# Mutating a nanobody against a UspA domain-containing protein

The target is a UspA domain-containing protein from Bacillota.

Target sequence: MDYTAMSAQPLRRQTLVLVTDQFQCERMIKAGRAIAGITHTQLRVFHICAEGRTSDPAALQYLYNSAKENGSVLEIAYNSDFMGAITETLESTNTVNVITGQPGDEDSVLYTLWSRFPGIKFFTADADGRLDMVSTVRVAE

Starting nanobody, numbered sequentially rather than by an antibody scheme: QVQLQESGGGLVQAGGSLRLSCAASGNLASLSLMGWYRQAPGKEREFVAAITRRGNALYADSVKGRFTISRDNAKNTVYLQMNSLKPEDTAVYYCASIIYGYWGQGTQVTVSS

Predicted starting complex, target first:
Amino acid sequence: MDYTAMSAQPLRRQTLVLVTDQFQCERMIKAGRAIAGITHTQLRVFHICAEGRTSDPAALQYLYNSAKENGSVLEIAYNSDFMGAITETLESTNTVNVITGQPGDEDSVLYTLWSRFPGIKFFTADADGRLDMVSTVRVAE
Amino acid sequence: QVQLQESGGGLVQAGGSLRLSCAASGNLASLSLMGWYRQAPGKEREFVAAITRRGNALYADSVKGRFTISRDNAKNTVYLQMNSLKPEDTAVYYCASIIYGYWGQGTQVTVSS
Repeated sequence: MDYTAMSAQPLRRQTLVLVTDQFQCERMIKAGRAIAGITHTQLRVFHICAEGRTSDPAALQYLYNSAKENGSVLEIAYNSDFMGAITETLESTNTVNVITGQPGDEDSVLYTLWSRFPGIKFFTADADGRLDMVSTVRVAE
Repeated sequence: QVQLQESGGGLVQAGGSLRLSCAASGNLASLSLMGWYRQAPGKEREFVAAITRRGNALYADSVKGRFTISRDNAKNTVYLQMNSLKPEDTAVYYCASIIYGYWGQGTQVTVSS
């Protein structure tokens, strides 16, 4: 197959939802659907598993059903380098919006992603389902 | 549960301004991403503007630079300031709780040439 002919067209603009917590994934995916709809982008739901580890089958089924109910499919990457996996999918697609949970600590890969991809609009969802955009106006802390 | 009440619509000359208000009630998640849609006769409802709780705004290209969305969280009210109005802005404007798909009853905006 000649993949070159397929790659000659512009990549579709995308909204990526990065899910790691089954209890909050539906709210994040619904927020992603909303952002994808208002920005006219394709919704993607992305889950990263460490290599050699198996996610709980019930949790994976819940993620799959949540993505399907919101007009997308669950994509899974098996990679212990979470930053590398996220970076690869952002660089190989035309992703313009990203929805994640909040950073868990000061070492979160999210801080690196925000600085590395300043052209991407990053949104965070908290445990109560509030959606906020990561803003450069929080320069001074 | 979620209740949305729009006000401020009316008839205005092209080039004029109007300010829409939306009084909202509901839980924090349902009021997180608020916004405005509009529907002209014979057309599909289309996105106009959205605002997060912290005030970050998103706009449709057709209104960017002319419309400003804002919110007052203490009053649970969302505003749409519409400047430089055009006849093609004529529509019913709906306040929305966007993530969960709640809508107000709509307010008519008519822009005469």

All structures and outcomes here come from computation, and none has been measured experimentally.

## Step 1: p.Leu33Phe

The nanobody's Leu33, in CDR1, only grazes target Ala34, Ile35 and Leu131. With phenylalanine here, the design is expected to be a weaker binder, so the starting design remains the parent sequence. The ring does rest against target Ile35, Ile38 and Leu131, a chemically reasonable match, and these contacts do not explain the setback.

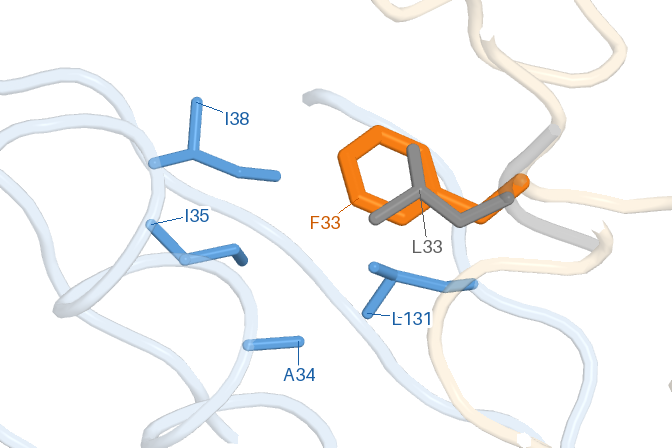
The p.Leu33Phe mutation near target Ala34, Ile35, Ile38 and Leu131, with the old side chain gray, the new one orange and target residues blue. The close-ups each come from a single predicted structure, whose polar contacts are dashed; the text goes by what most predictions agree on, which may be fewer bonds.

## Step 2: p.Ile99Val

Ile99, in CDR3, lies against target Lys30, Ala31 and Leu131. Shortening it to valine is predicted to destabilize the complex severely, and the mutation is dropped. The variant has no reliable modelled placement on the target. Valine keeps the branched, nonpolar character but is one carbon smaller, which suggests that isoleucine's full reach is needed here.

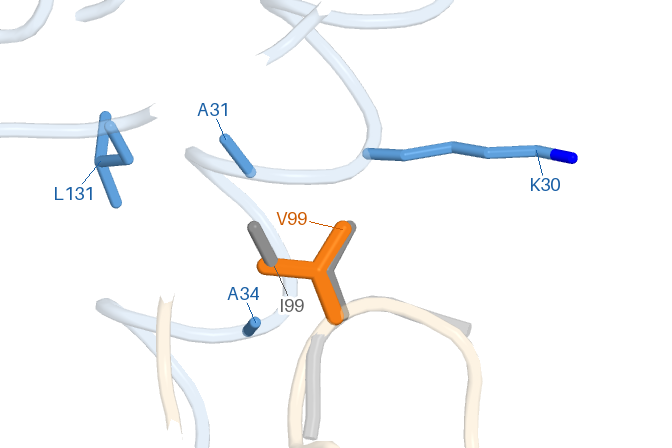
The p.Ile99Val mutation with target Lys30, Ala31, Ala34 and Leu131.

## Step 3: p.Ser32Pro

Ser32, in CDR1, contacts target Arg130 and hydrogen-bonds to the backbone of target Leu131. The proline variant is predicted to bind far more weakly, and the parent sequence stands. No trustworthy arrangement of the complex emerges. Proline has neither a hydroxyl nor a backbone NH to donate a hydrogen bond, and its ring may distort a loop that sits close to the target's strand.

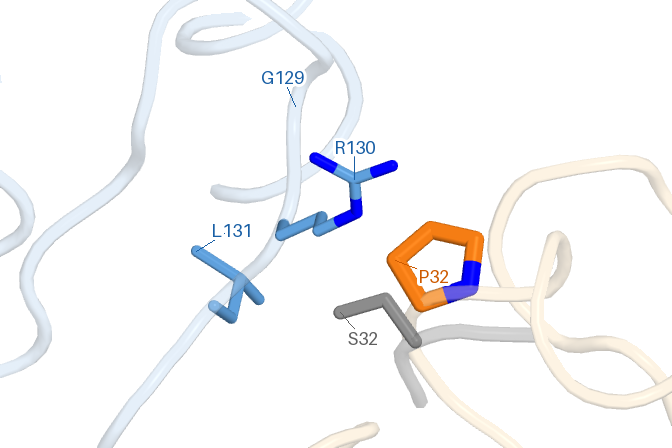
The p.Ser32Pro mutation beside target Gly129, Arg130 and Leu131.

## Step 4: p.Ser32Arg

The same serine, next to target Arg130 and bonded to the Leu131 backbone, now becomes arginine. A much weaker binder is expected, so serine stays. The model cannot settle on a binding mode. Arginine is probably too long for this spot, and it would also bring a positive charge close to that of target Arg130.

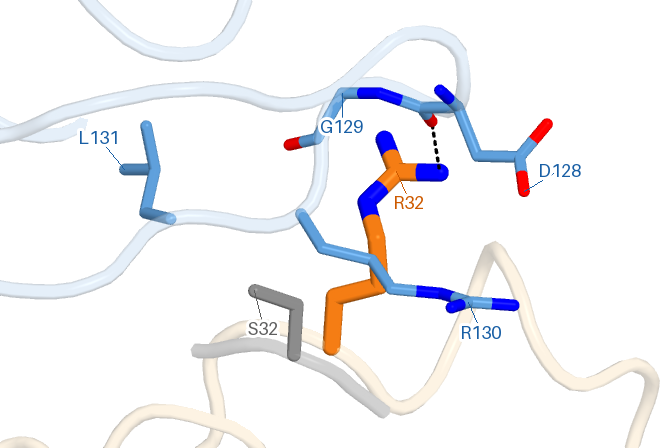
The p.Ser32Arg mutation with target Asp128, Gly129, Arg130 and Leu131.

## Step 5: p.Arg54Tyr

Arg54, in CDR2, leans on target Asp132 and forms a salt bridge with it. Tyrosine is predicted to destabilize the complex greatly and is not kept. Where this variant would sit is uncertain. A rigid, neutral ring is plausibly a poor substitute for a flexible, positive side chain facing a carboxylate.

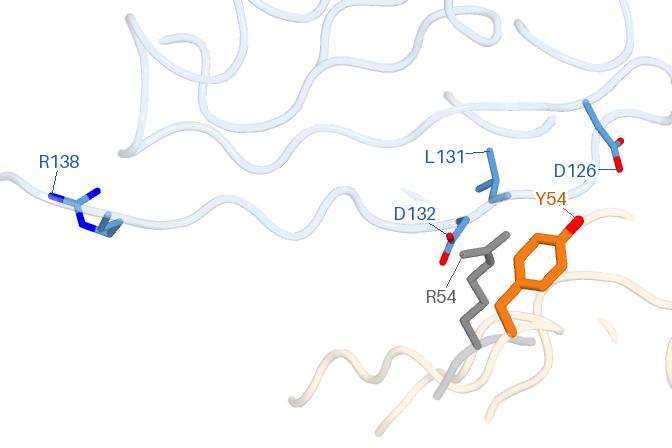
The p.Arg54Tyr mutation among target Asp126, Leu131, Asp132 and Arg138.

## Step 6: p.Ile99Ser

Here the nanobody's Ile99, which touches target Lys30, Ala31 and Leu131, is replaced by a small polar residue. Predicted binding is far weaker, and isoleucine is retained. As with valine, there is no dependable model of the complex. Both replacements remove hydrocarbon, supporting the idea that this position must fill the space between the target's helix and strand.

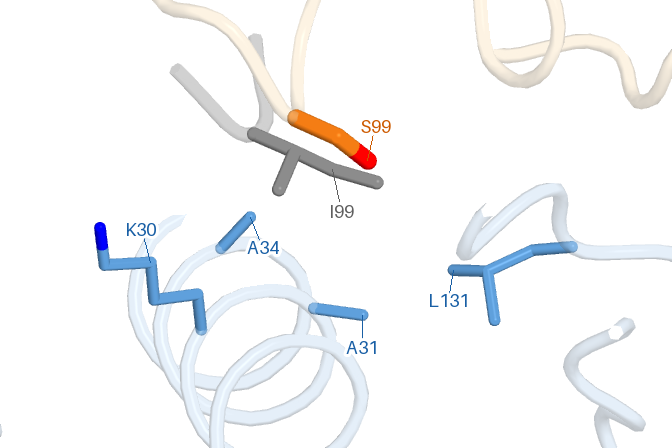
The p.Ile99Ser mutation facing target Lys30, Ala31, Ala34 and Leu131.

## Step 7: p.Ser32Gln

Glutamine, neutral and polar, takes the place of Ser32 at its contact with target Arg130 and the Leu131 backbone. The result is expected to be a much weaker binder and is set aside, again without a credible docked structure. Glutamine can donate hydrogen bonds and carries no charge, so the three substitutions together point to a need for serine's small size and local geometry.

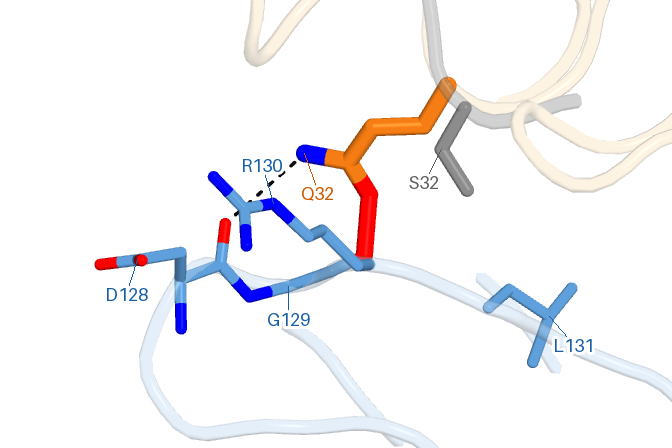
The p.Ser32Gln mutation near target Asp128, Gly129, Arg130 and Leu131.

## Step 8: p.Arg54Lys

Arg54, the salt-bridge partner of target Asp132, is exchanged for lysine. Predicted binding is essentially unchanged, and the parent sequence keeps arginine. Lys54 still lies against Asp132, with a backbone hydrogen bond in place of the salt bridge. Given the tyrosine result, a long, flexible, positive side chain seems to matter more than that exact pairing.

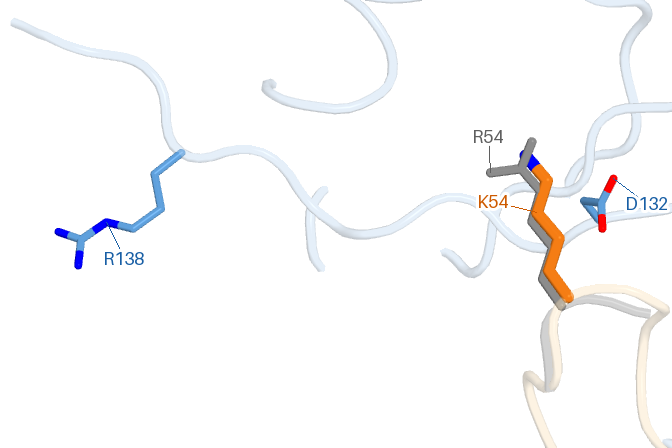
The p.Arg54Lys mutation with target Asp132 and Arg138.

## Step 9: p.Asn56Asp

Asn56, in CDR2, rests on target Met133. The aspartate variant is predicted to bind more tightly and becomes the parent sequence. Asp56 keeps that contact and adds a hydrogen bond to the Met133 backbone. The two residues are nearly identical in shape, so the gain may come from the carboxylate, a strong hydrogen-bond acceptor, or from the way its charge settles the loop.

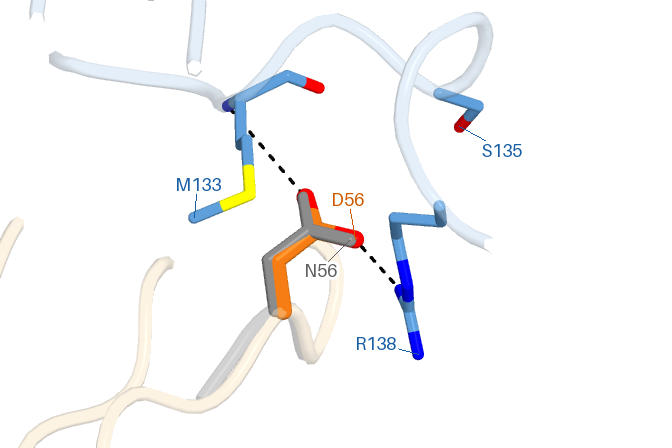
The p.Asn56Asp mutation near target Met133, Ser135 and Arg138.

## Step 10: p.Thr52Ser

In the new parent sequence, Thr52 of CDR2 sits against target Asp132. Serine is predicted to destabilize the complex sharply and is discarded. The nanobody's position on the target becomes unclear. Since serine preserves the hydroxyl, the missing methyl group is the likely cause, whether it fills space or helps shape CDR2.

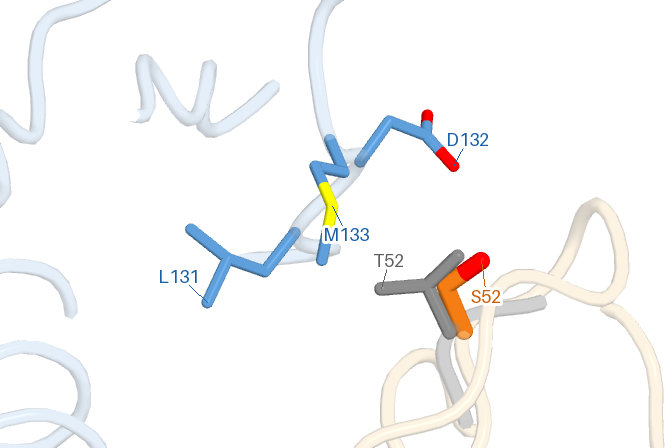
The p.Thr52Ser mutation beside target Leu131, Asp132 and Met133.

## Step 11: p.Tyr100Leu

Tyr100, in CDR3, lies along target Lys30. With leucine the design is expected to be a weaker binder, so tyrosine remains. Leu100 makes no lasting contact with the target, the nanobody's Ile99 loses target Lys30, and Asp56 loses its hydrogen bond to the Met133 backbone. The nanobody's Arg53 gains salt bridges to target Asp126 and Asp132, evidently without compensating. Tyrosine's long, flat side chain may be needed to hold CDR3 against the helix.

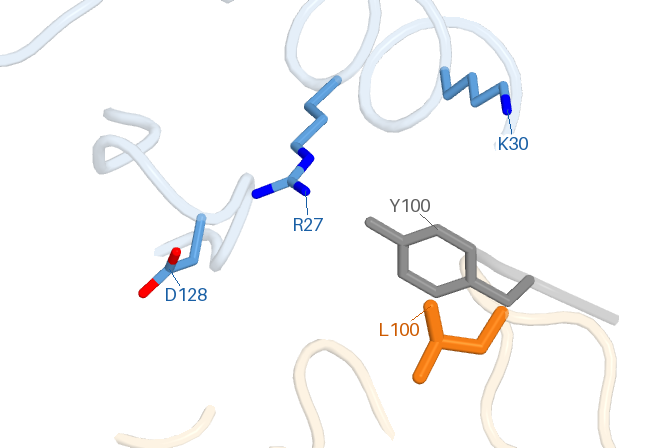
The p.Tyr100Leu mutation with target Arg27, Lys30 and Asp128.

## Step 12: p.Thr52Arg

Thr52, still in contact with target Asp132, is changed to a long, positive residue. The variant is predicted to bind far more weakly and goes no further. No convincing bound structure is found. Although arginine could in principle pair with Asp132, there is probably too little room for it against the target's strands. Together with serine, it suggests a narrow size preference.

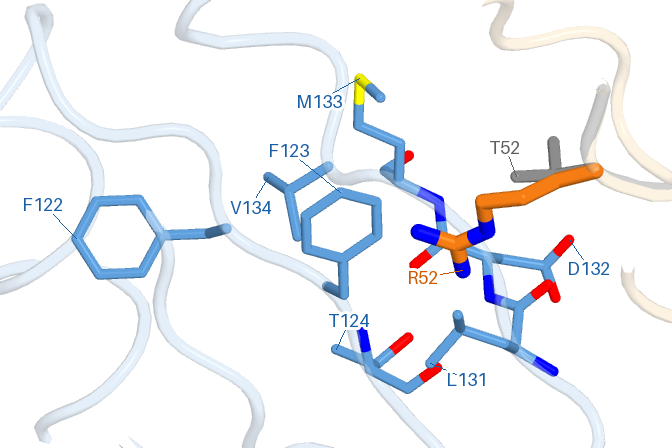
The p.Thr52Arg variant laid onto the earlier design's pose, with target Phe122, Phe123, Thr124, Leu131, Asp132, Met133 and Val134.

## Step 13: p.Leu33Phe

The mutation from step 1 returns in a parent sequence that carries Asp56, where Leu33 just brushes target Ile35 and Leu131. This time it is predicted to stabilize the complex, and it is carried forward.

Phe33 again meets target Ile35, Ile38 and Leu131. The nanobody's Tyr100 gains a contact with target Arg27 and a hydrogen bond to the Asp128 backbone. Meanwhile CDR2 loosens: Thr52 eases off target Asp132, Leu58 leaves target Lys121, and Asp56 loses its bond to the Met133 backbone.

The ring's own partners are the same as in step 1, so they cannot alone explain the reversal. Position 56 is the only difference between the two backgrounds, and aspartate there may let the nanobody settle into an orientation that benefits from the ring.

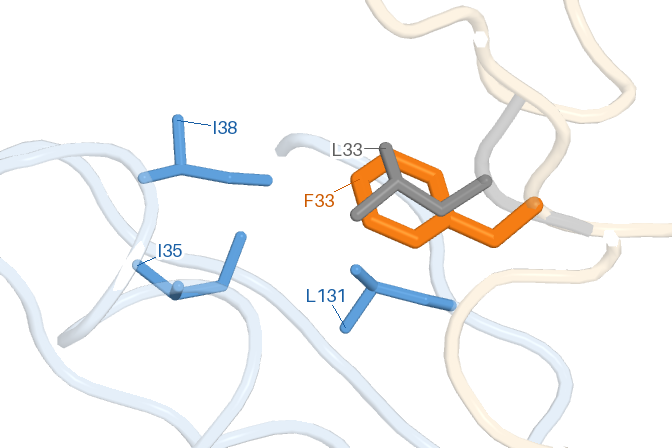
The p.Leu33Phe mutation against target Ile35, Ile38 and Leu131.

## Step 14: p.Thr52Val

With Phe33 in place, the nanobody's Thr52 only skims target Leu131, Asp132 and Met133. Valine leaves the predicted stability of the complex about the same and is not adopted.

Val52 fits against all three residues and target Phe123. The nanobody's Leu28 and Arg53 pick up target Arg130, and Ser32 regains a hydrogen bond to the Leu131 backbone, but Tyr100 gives up target Arg27 and Asp128. These changes seem to cancel. Valine shares threonine's shape and lacks its hydroxyl, so a compact, beta-branched side chain appears to be what counts, though serine and arginine were tried before Phe33 was added.

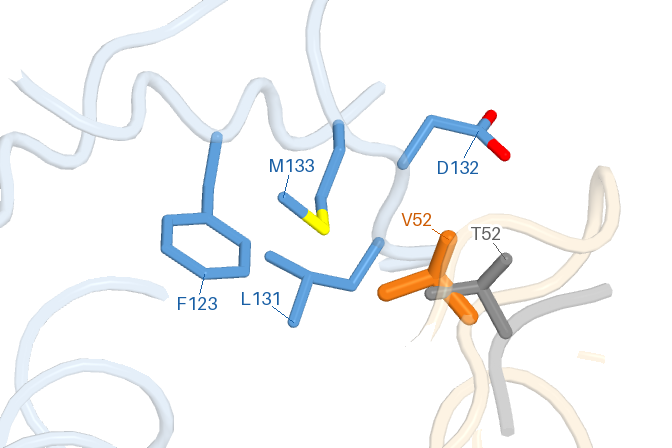
The p.Thr52Val mutation with target Phe123, Leu131, Asp132 and Met133.

## Step 15: p.Leu58Asp

Leu58, in CDR2, now rests on target Met133. The aspartate variant is expected to be a far weaker binder, and leucine stays. The prediction offers no firm placement for it. A carboxylate against this largely nonpolar patch would probably shed water without adequate compensation, while leucine's hydrophobic contact is lost.

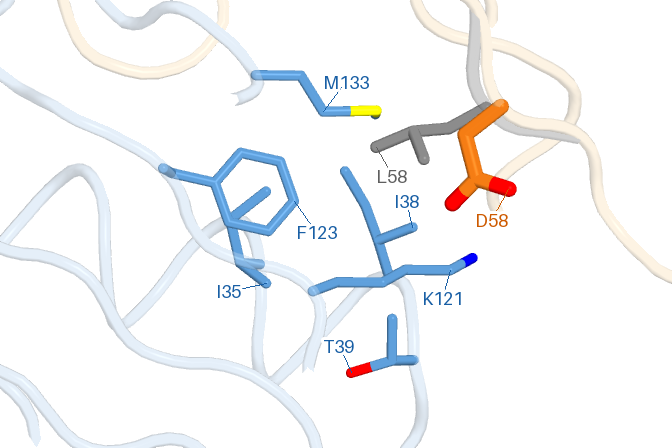
The p.Leu58Asp variant laid onto the earlier design's pose, with target Ile35, Ile38, Thr39, Lys121, Phe123 and Met133.

## Step 16: p.Asp56Thr

The nanobody's Asp56 touches target Met133, although it no longer hydrogen-bonds to it. Threonine is predicted to destabilize the complex markedly, so the parent sequence is unchanged. The bound arrangement is left unresolved. Both asparagine and aspartate supported a modelled complex, so threonine's branching close to the backbone may disturb the CDR2 turn, and the loss of charge could also contribute.

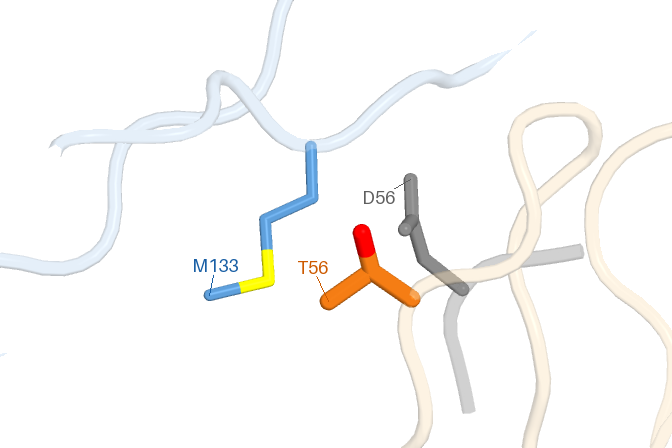
The p.Asp56Thr mutation beside target Met133.

## The final design and what the target favors

The best design is the one from step 13, p.Leu33Phe/p.Asn56Asp. It is predicted to bind far more tightly than the starting nanobody, and its interface is modelled with confidence.

Final sequence: QVQLQESGGGLVQAGGSLRLSCAASGNLASLSFMGWYRQAPGKEREFVAAITRRGDALYADSVKGRFTISRDNAKNTVYLQMNSLKPEDTAVYYCASIIYGYWGQGTQVTVSS

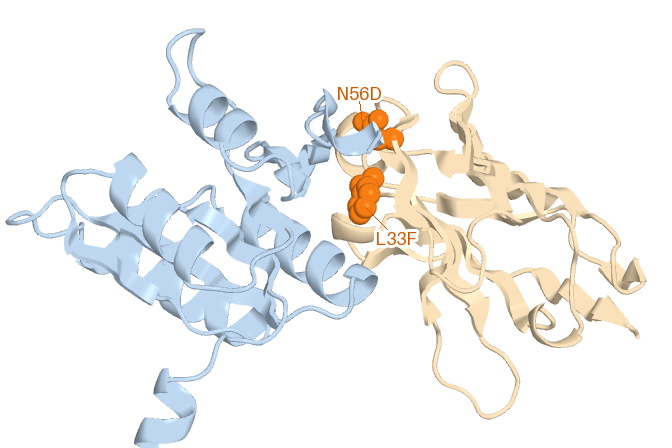
The whole final complex, with the target pale blue, the nanobody pale orange and the side chains that differ from the start as orange spheres.

The predictions favor nonpolar side chains over the target's helix and neighboring strands. The nanobody's Phe33 covers target Ile35, Ile38 and Leu131, framework Phe47 also meets Ile38, Ile99 lies on target Lys30 and Ala31, and Leu58 rests on target Met133. Phenylalanine at 33 is favored with Asp56 but not with Asn56, so the two are best kept together.

Around these contacts, the predictions favor a small serine at nanobody position 32 beside target Arg130, threonine or valine at 52, arginine or lysine at 54 facing target Asp132, and aspartate at 56 beside target Met133. Tyrosine at 100 is preferred to leucine, and in the final model it reaches target Arg27 and the Asp128 backbone.

The changes to avoid, by these predictions, are shrinking Ile99, placing proline or a long side chain at 32, using serine or arginine at 52, and introducing tyrosine at 54, threonine at 56 or aspartate at 58.